User: A tryptophan with glycines nearby on its helix marks the site on my target, a bacterial DUF559 domain-containing protein. I have a 65-residue minibinder to start from.

Target: MRKTKNYFALPFNPELKQRARKLRQAGNLSEVLLWNQIKKKQLLGLDFDRQKIIGNYIVDFYCAELKVALEIDGESHINKAEYDARRDAYLKSLGLTVIHVTDEDVKRNLAGVMVWLEGHVALKK

Starting design: QDEDDDEQARKFRRMVEHSGLTAEELRAMIEVLRRRLRKGSEDSPAFLRRLIRIAEEGLARVLAQ

The predicted pose of the binder on its target:
């Protein structure tokens, strides 16, 4: 049975994201690289939404079927640590599992990231 | 071909050595690569075996700690 989509959905407009992509910083690059690998159910046949609004947060990628959020972590400065902790706690309180990959690994070894994701326990039914 | 595989193997080794992967994660990655080897993939069997060796070396290092 297919679940109702979501709390707090935002419409995704790939044309707007395409327009901004050419001007984006390196962090946006890793999001594009990873999206190209998981879009169209390429990862284990799972359907991911991009830039999903959940509560007051926007998660990078979300699989509603498994309740998994997939986040790309940048090497941001310290003030982000408390925000990230509150964000993770909130998402987990909704029953989500949060998978983190680093921006560096996505940019430097995307193939290895995909091998790691394919074997991840949270992505198995 | 061989040059691209060498670059990809070096990148994979860097991830295995620098990303703090647990033994459990490395075992899962090895199983993924072994499954690709069994089912066939666009990557050559020789290349897949190189990646498996790299991951197995990483696993041995983690287990020795």
């Amino acid at each position: 049975m297919r679940k109702t989509k979501n709390y707090f959905a935002l419409p995704f407009n790939p044309e707007l994201k395409q327009r901004a992509r050419k001007l984006r910083q390196a962090g946006n690059l890793s999001e594009v690289l990873l999206w190209n690998q998981i879009k169209k159910k390429q990862l284990l046949g799972l359907d991911f939404d991009r830039q999903k609004i959940i509560g007051n947060y926007i998660v990078d990628f979300y699989c509603a079927e498994l309740k998994v959020a997939l986040e790309i972590d940048g090497e941001s400065h310290i003030n982000k640590a408390e925000y990230d902790a509150r964000r993770d706690a909130y998402l987990k309180s909704l029953g989500l599992t949060v998978i983190h990959v680093t921006d560096e690994d996505v940019k430097r070894n995307l193939a290895g990231v995909m091998v790691w994701l394919e074997g991840h326990v949270a992505l198995k039914k | 071909q061989d040059e691209d595989d060498d670059e990809q193997a070096r990148k994979f080794r860097r991830m295995v050595e620098h990303s703090g992967l647990t033994a459990e994660e490395l075992r899962a990655m090895i199983e993924v690569l072994r499954r690709r080897l069994r089912k066939g993939s666009e990557d050559s069997p020789a290349f897949l075996r190189r990646l498996i060796r790299i991951a197995e070396e990483g696993l041995a290092r983690v287990l020795a700690q």

How do they meet?

Reply: All structures and outcomes here are computed predictions, with no experimental check. The binder lays two helices against the target. From the first, K11 touches target N109, F12 covers G112, and M15 spans N109, G112 and the tryptophan, W116. From the second, E25 hydrogen-bonds to target W116, A28 rests on G119, and M29, V32 and L33 gather around V115. Binder R35 and R36 form salt bridges with target E118.

User: Evaluate E3→A with K11→R: better binder, worse binder, or equivalent?

Reply: A better binder, as predicted, so this variant becomes the working design. Position 3, early in the first helix, has no lasting target contact with either residue. R11 keeps the lysine's packing and backbone hydrogen bond with target N109. It also lies against target R108 and hydrogen-bonds to its backbone, despite their shared positive charge. Arginine's broad, donor-rich tip plausibly explains the gain, though the two mutations are not separated here.

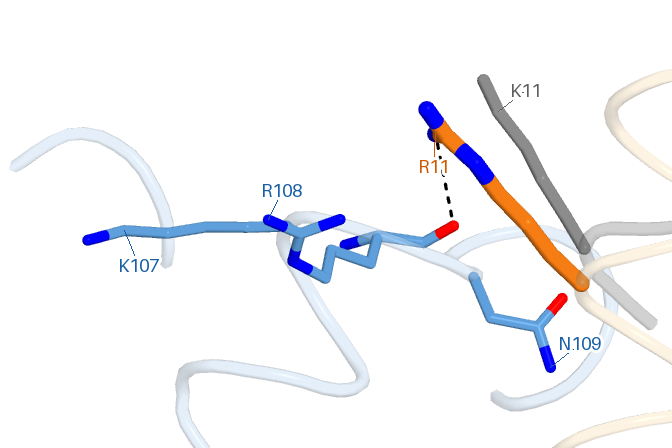
K11→R beside target K107, R108 and N109, with the old side chain gray, the new one orange and target residues blue. These views use one predicted model apiece and draw its polar contacts as dashes; only those that persist from model to model count as bonds in the text.

User: Could you check whether K39→D gives the target a stronger partner than the working design?

Reply: No, the prediction is an equivalent one. This reverses a charge on the second helix, but neither side chain engages the target. K39 stays.

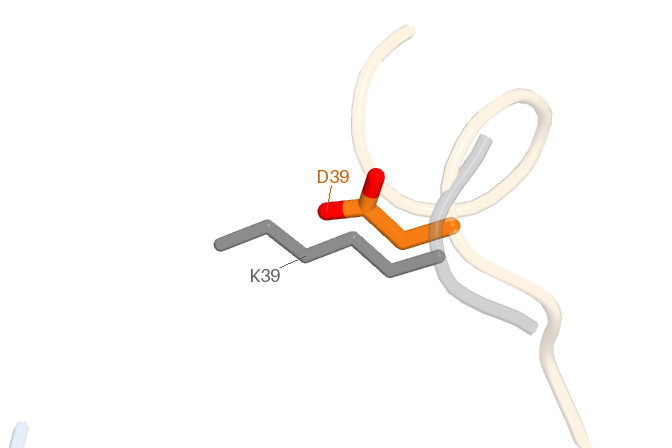
K39→D, with no target residue close enough to draw.

User: Should I expect A28→N to leave binding intact, or change it?

Reply: Expect it to change for the worse, so A28 stays. Asparagine still rests on target G119 and adds a hydrogen bond to its backbone, but binder R11 loses its bond to the backbone of target R108. That trade may be the cost: a new hydrogen bond need not be a net gain.

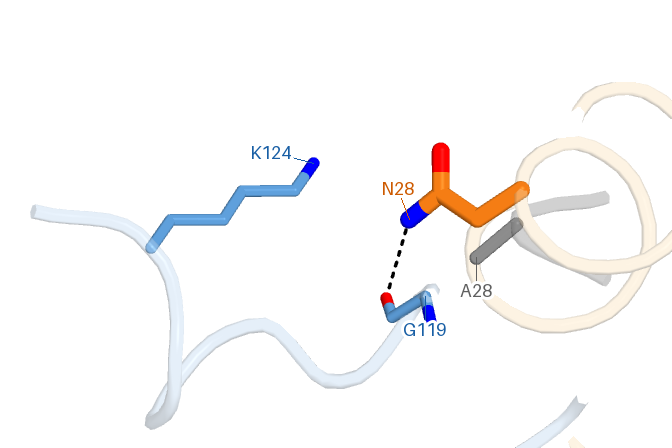
A28→N near target G119 and K124.

User: Is the D4→Q variant better, worse, or equivalent?

Reply: Equivalent in the prediction, and it is not kept. The mutation removes a negative charge early in the first helix, where neither residue holds on to the target.

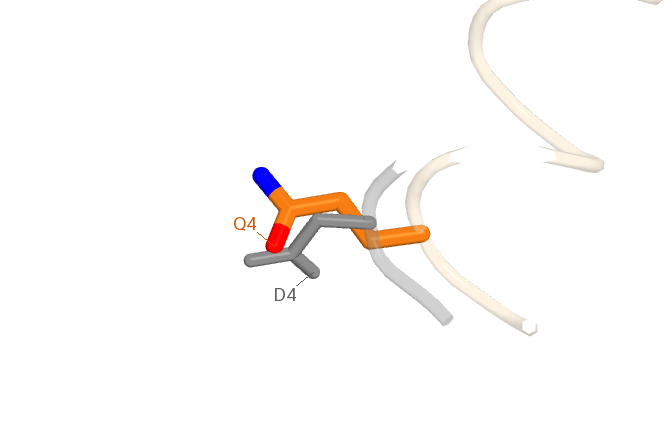
D4→Q, with no target residue in drawing range.

User: Does M15→L with A28→T give the target a stronger partner?

Reply: No, a far weaker one is predicted, and both mutations are dropped. The variant cannot be placed reliably on the target, so there are no new contacts to read. Before, M15 lay across target N109, G112 and W116, and A28 sat against G119. Branched leucine and threonine may fit these close approaches poorly, but either mutation or both could be responsible.

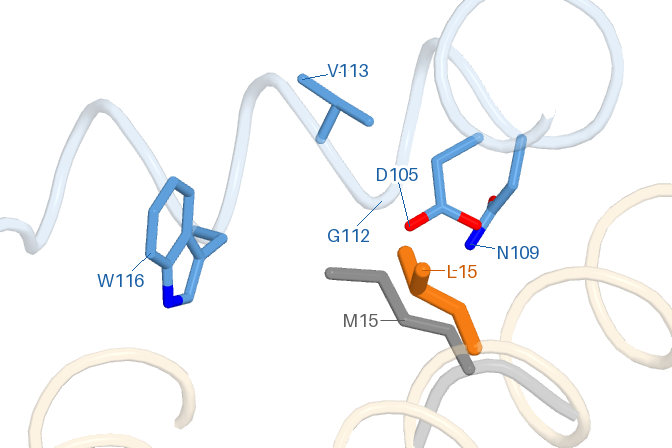
M15→L, with the variant laid onto the earlier design's pose, near target D105, N109, G112, V113 and W116.

User: Would M15→F leave binding intact, or change it?

Reply: It changes predicted binding for the better, and F15 joins the working design. Phenylalanine keeps the methionine's contacts with target N109, G112 and W116 and extends to D105 and V113. Binder S19 gains a hydrogen bond to target D105, and the charge of binder R11 no longer sits close to target R108. Since G112 has no side chain, it probably leaves a hollow beside W116 that a flat aromatic ring covers well.

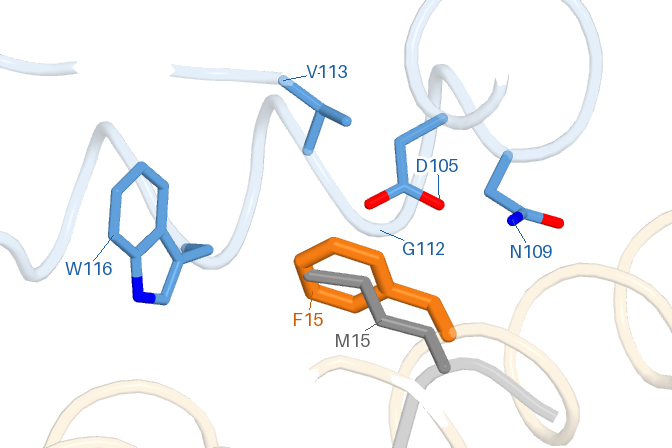
M15→F among target D105, N109, G112, V113 and W116.

User: Evaluate F15→M with D43→E: better, worse, or equivalent?

Reply: A worse binder, by the prediction, so neither is kept. Methionine gives up the ring's contacts with target D105 and V113, and the bond from binder S19 to D105 disappears. Loop position 43 has no stable target contact either way, making the missing ring the likelier cause.

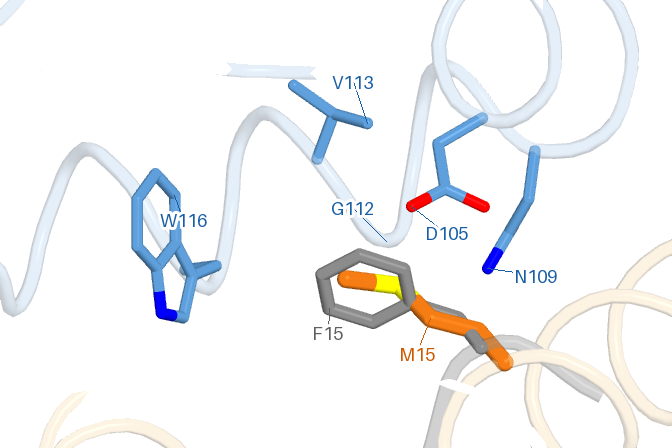
F15→M beside target D105, N109, G112, V113 and W116.

User: Can you check whether Q1→N with F15→M makes a stronger partner?

Reply: No, it is modelled as a weaker one, and the working design stands. Neither amide at the binder's first position engages the target. M15 now touches only target G112 and W116, and binder S19 again loses D105. The same setback with a different companion mutation strengthens the case for phenylalanine.

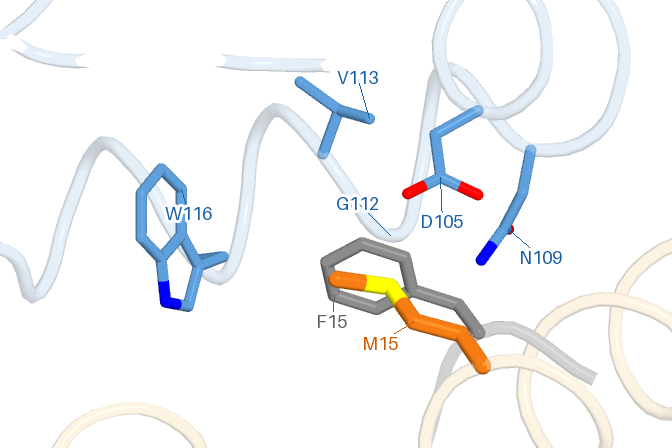
F15→M with target D105, N109, G112, V113 and W116 around it.

User: Should I expect E7→R with A28→N to preserve binding, or change it?

Reply: Expect binding to stay about the same, with neither mutation carried forward. Position 7 on the first helix finds no steady partner with either charge. N28 again adds a hydrogen bond to the backbone of target G119, while binder R11 stops leaning on target N109.

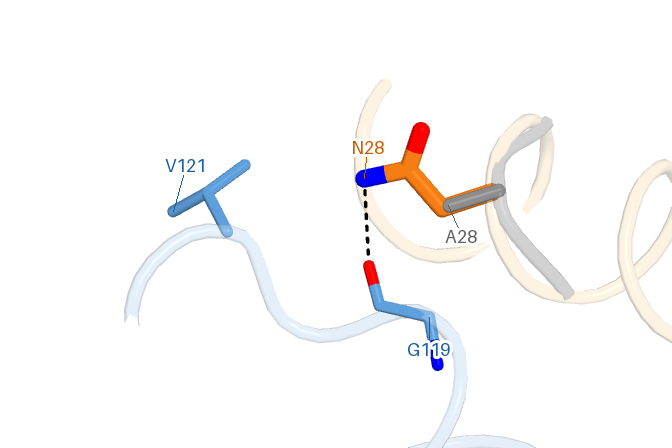
A28→N near target G119 and V121.

User: And A28→N alone on this working design: better, worse, or equivalent?

Reply: Equivalent, as computed, so A28 remains. Asparagine makes the same bond to target G119, and binder R14 is no longer near the like charge of target R108, yet no benefit follows. This mutation was unfavorable when the binder had M15. Perhaps F15 makes the interface more tolerant, but in neither setting does the extra bond bring an improvement.

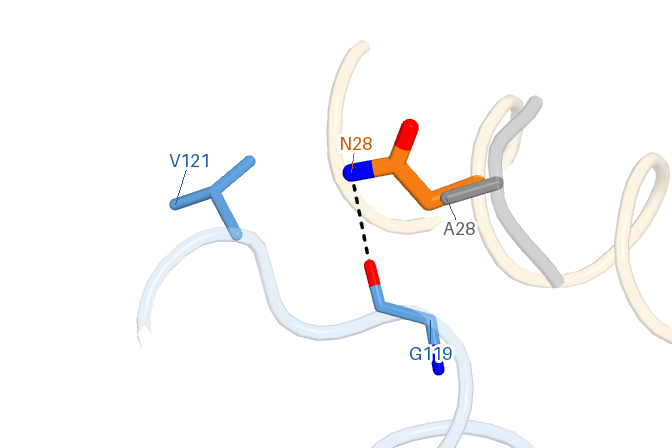
A28→N alongside target G119 and V121.

User: Does F15→M with L21→D offer the target a stronger partner?

Reply: No, a much weaker one is predicted, and it is set aside. Binder L21, in a loop, only grazes target W116. Aspartate there hydrogen-bonds to W116, while binder E25 loses its own bond to it. M15 touches target D105, V113 and W116 but lacks the ring's contacts with N109 and G112, and binder S19 loses D105.

New salt bridges join binder E7 to target R108 and binder R11 to target E104 and D105, and binder R14 is no longer close to R108's charge. These suggest a shifted pose whose charge pairs do not repay what is lost. The drop is larger than in the other F15→M variants, so L21→D probably adds harm, perhaps by competing for tryptophan's single side-chain donor.

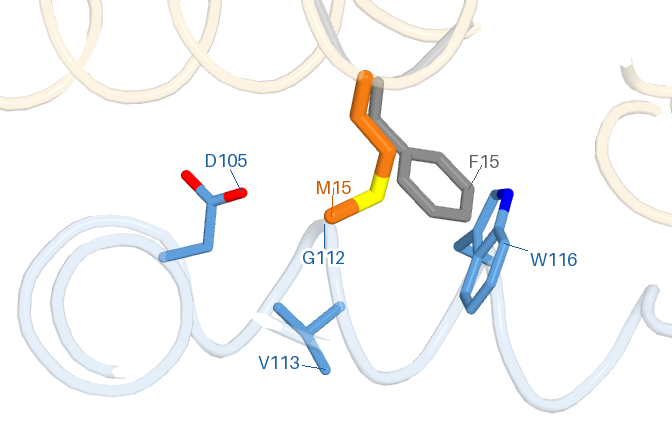
F15→M, with the old binder laid onto the new pose, near target D105, G112, V113 and W116.

User: Will L21→P with D43→E leave binding intact, or change it?

Reply: It is predicted to change for the worse, so both are discarded. Proline loses the leucine's light touch on target W116, and position 43 stays out of contact. So small a difference hardly explains the result. Proline restricts the backbone and might distort the loop leading into the second helix.

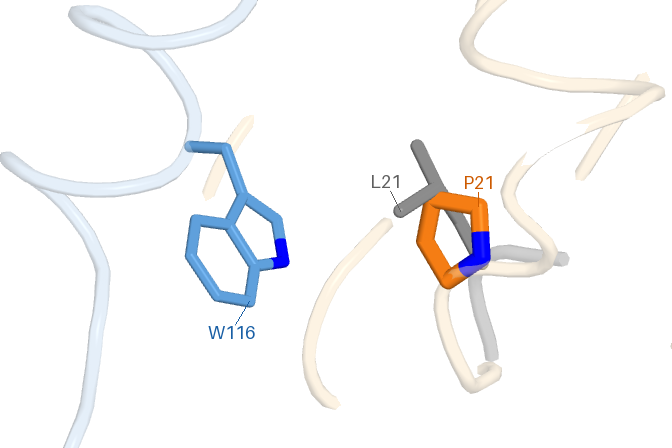
L21→P near target W116.

User: Evaluate R11→M: better binder, worse binder, or equivalent?

Reply: A far worse binder in the prediction, so R11 stays. In this comparison arginine simply rests against target N109, while methionine touches both R108 and N109, so the contacts do not account for the loss. A charged, hydrogen-bonding tip may suit this polar edge, near the target's acidic E104 and D105, better than a nonpolar one.

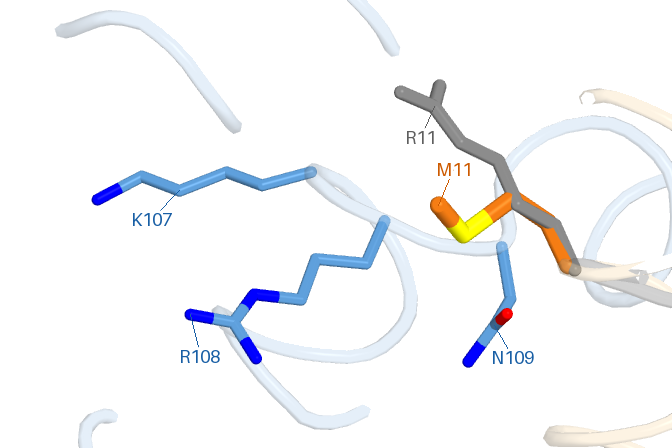
R11→M beside target K107, R108 and N109.

User: Could you check whether D2→P yields a stronger partner?

Reply: No, an equivalent one is expected, and D2 stays. Neither residue has a lasting target contact, and proline is often tolerated at the very start of a helix, as it seems to be here.

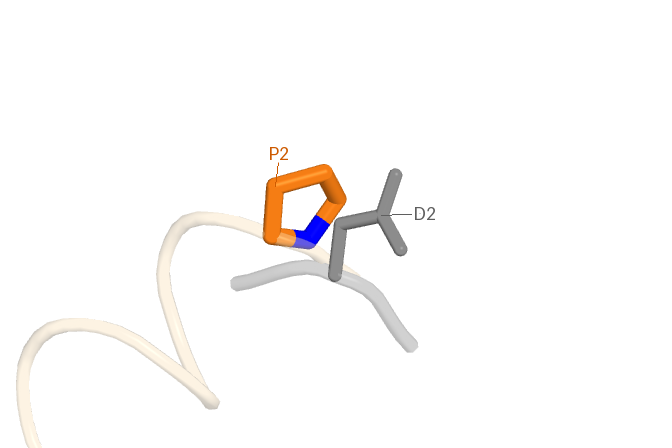
D2→P, with no target residue near enough to show.

User: Should I expect D43→E with R53→A to alter binding?

Reply: Expect them to leave it intact. Neither the loop position nor position 53, on the third helix, engages the target before or after. The working design is unchanged.

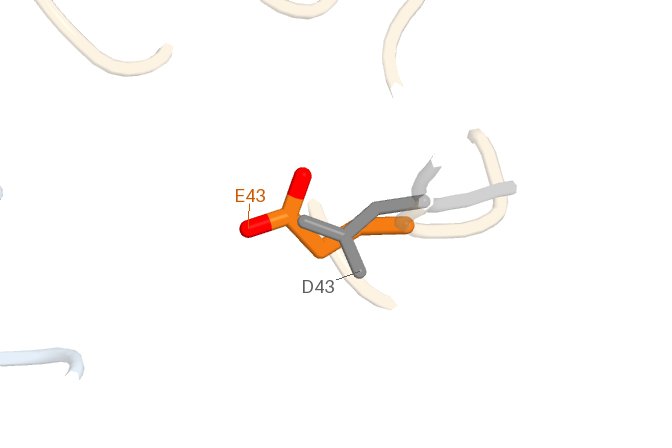
D43→E, with no target residue within drawing distance.

User: How does E42→P come out: better, worse, or equivalent?

Reply: Equivalent, as modelled, and it is not adopted. Glutamate and proline alike make no steady target contact from this loop, which appears to accept a stiffer backbone.

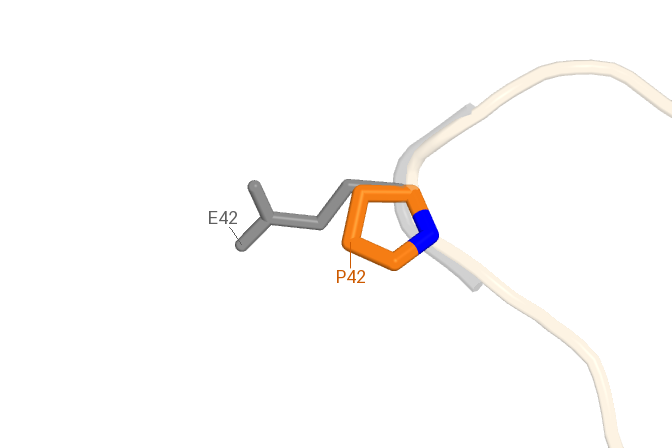
E42→P, with no target residue close enough to appear.

User: Does D43→E alone give the target a stronger partner?

Reply: No, predicted binding is about equal, so D43 stays. The longer acid still finds no target partner, and binder R11 loses its packing against target N109 without evident cost. This points to F15→M and L21→P as the likely liabilities in their earlier pairings with D43→E.

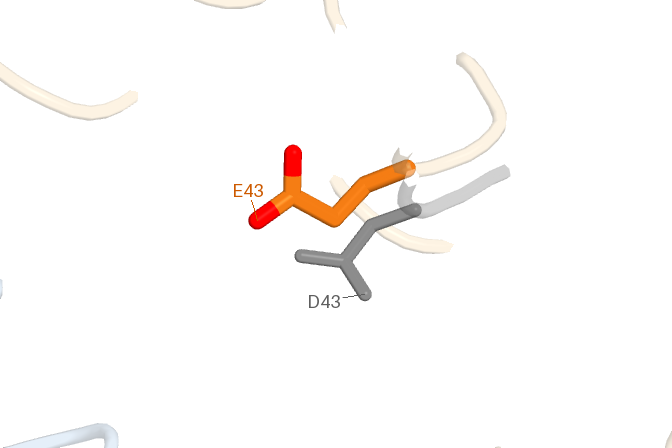
D43→E, with no target residue near enough to draw.

User: Would A28→N with R53→A leave binding intact, or change it?

Reply: It leaves computed binding intact, and neither mutation is kept. N28 retains the alanine's contact with target G119 and adds the familiar backbone hydrogen bond, again without benefit. Position 53 stays out of the interface.

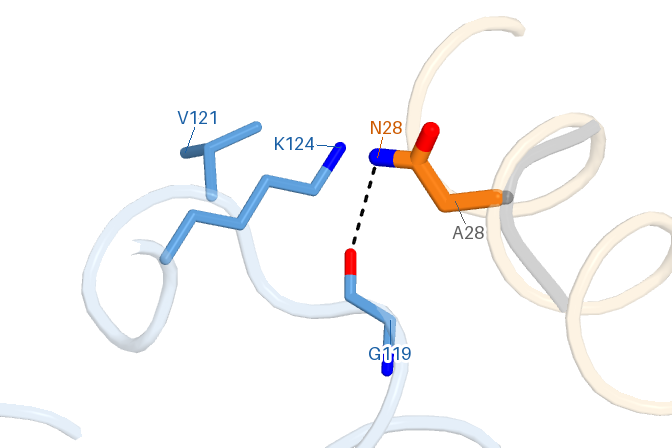
A28→N near target G119, V121 and K124.

User: Which design is best overall, and what does this target want from a binder?

Reply: The best carries E3→A, K11→R and M15→F. It is predicted to bind far better than the starting design, with a confidently modelled interface.

Final design: QDADDDEQARRFRRFVEHSGLTAEELRAMIEVLRRRLRKGSEDSPAFLRRLIRIAEEGLARVLAQ

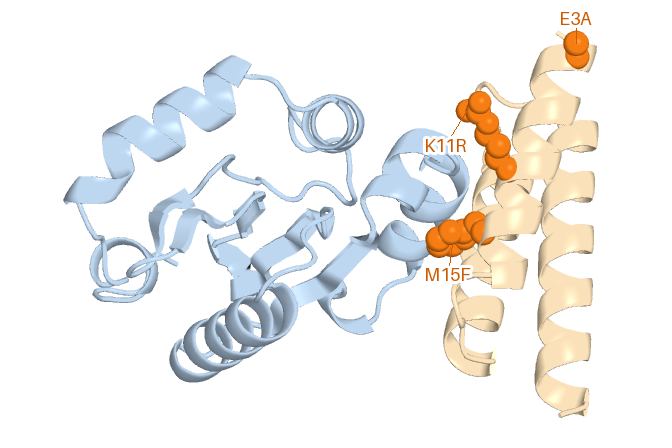
The whole final complex, with the target pale blue, the binder pale orange and side chains that differ from the start as orange spheres.

The predictions favor an aromatic ring at binder position 15, covering target D105, N109, G112, V113 and W116, with binder F12 also over G112 and S19 hydrogen-bonding to D105. At position 11, beside target N109, they strongly favor arginine over methionine, and probably over lysine too.

The remaining contacts come from residues that are mostly never varied, so their preferences are inferred from the modelled structure. Hydrophobic M29, V32 and L33 surround target V115, and E25 accepts a hydrogen bond from target W116. Binder R14 and R36 pair with target E104 and E118, respectively. Opposite target G119, a small alanine at position 28 is enough, since asparagine is neutral at best.

The predictions argue against methionine at binder position 11 or 15 and, from paired mutations only, against aspartate or proline at 21 and the combination of L15 with T28. Mutations confined to positions away from the interface make little difference. Broad, close packing beside the target's tryptophan appears to count for more than simply adding hydrogen bonds or salt bridges.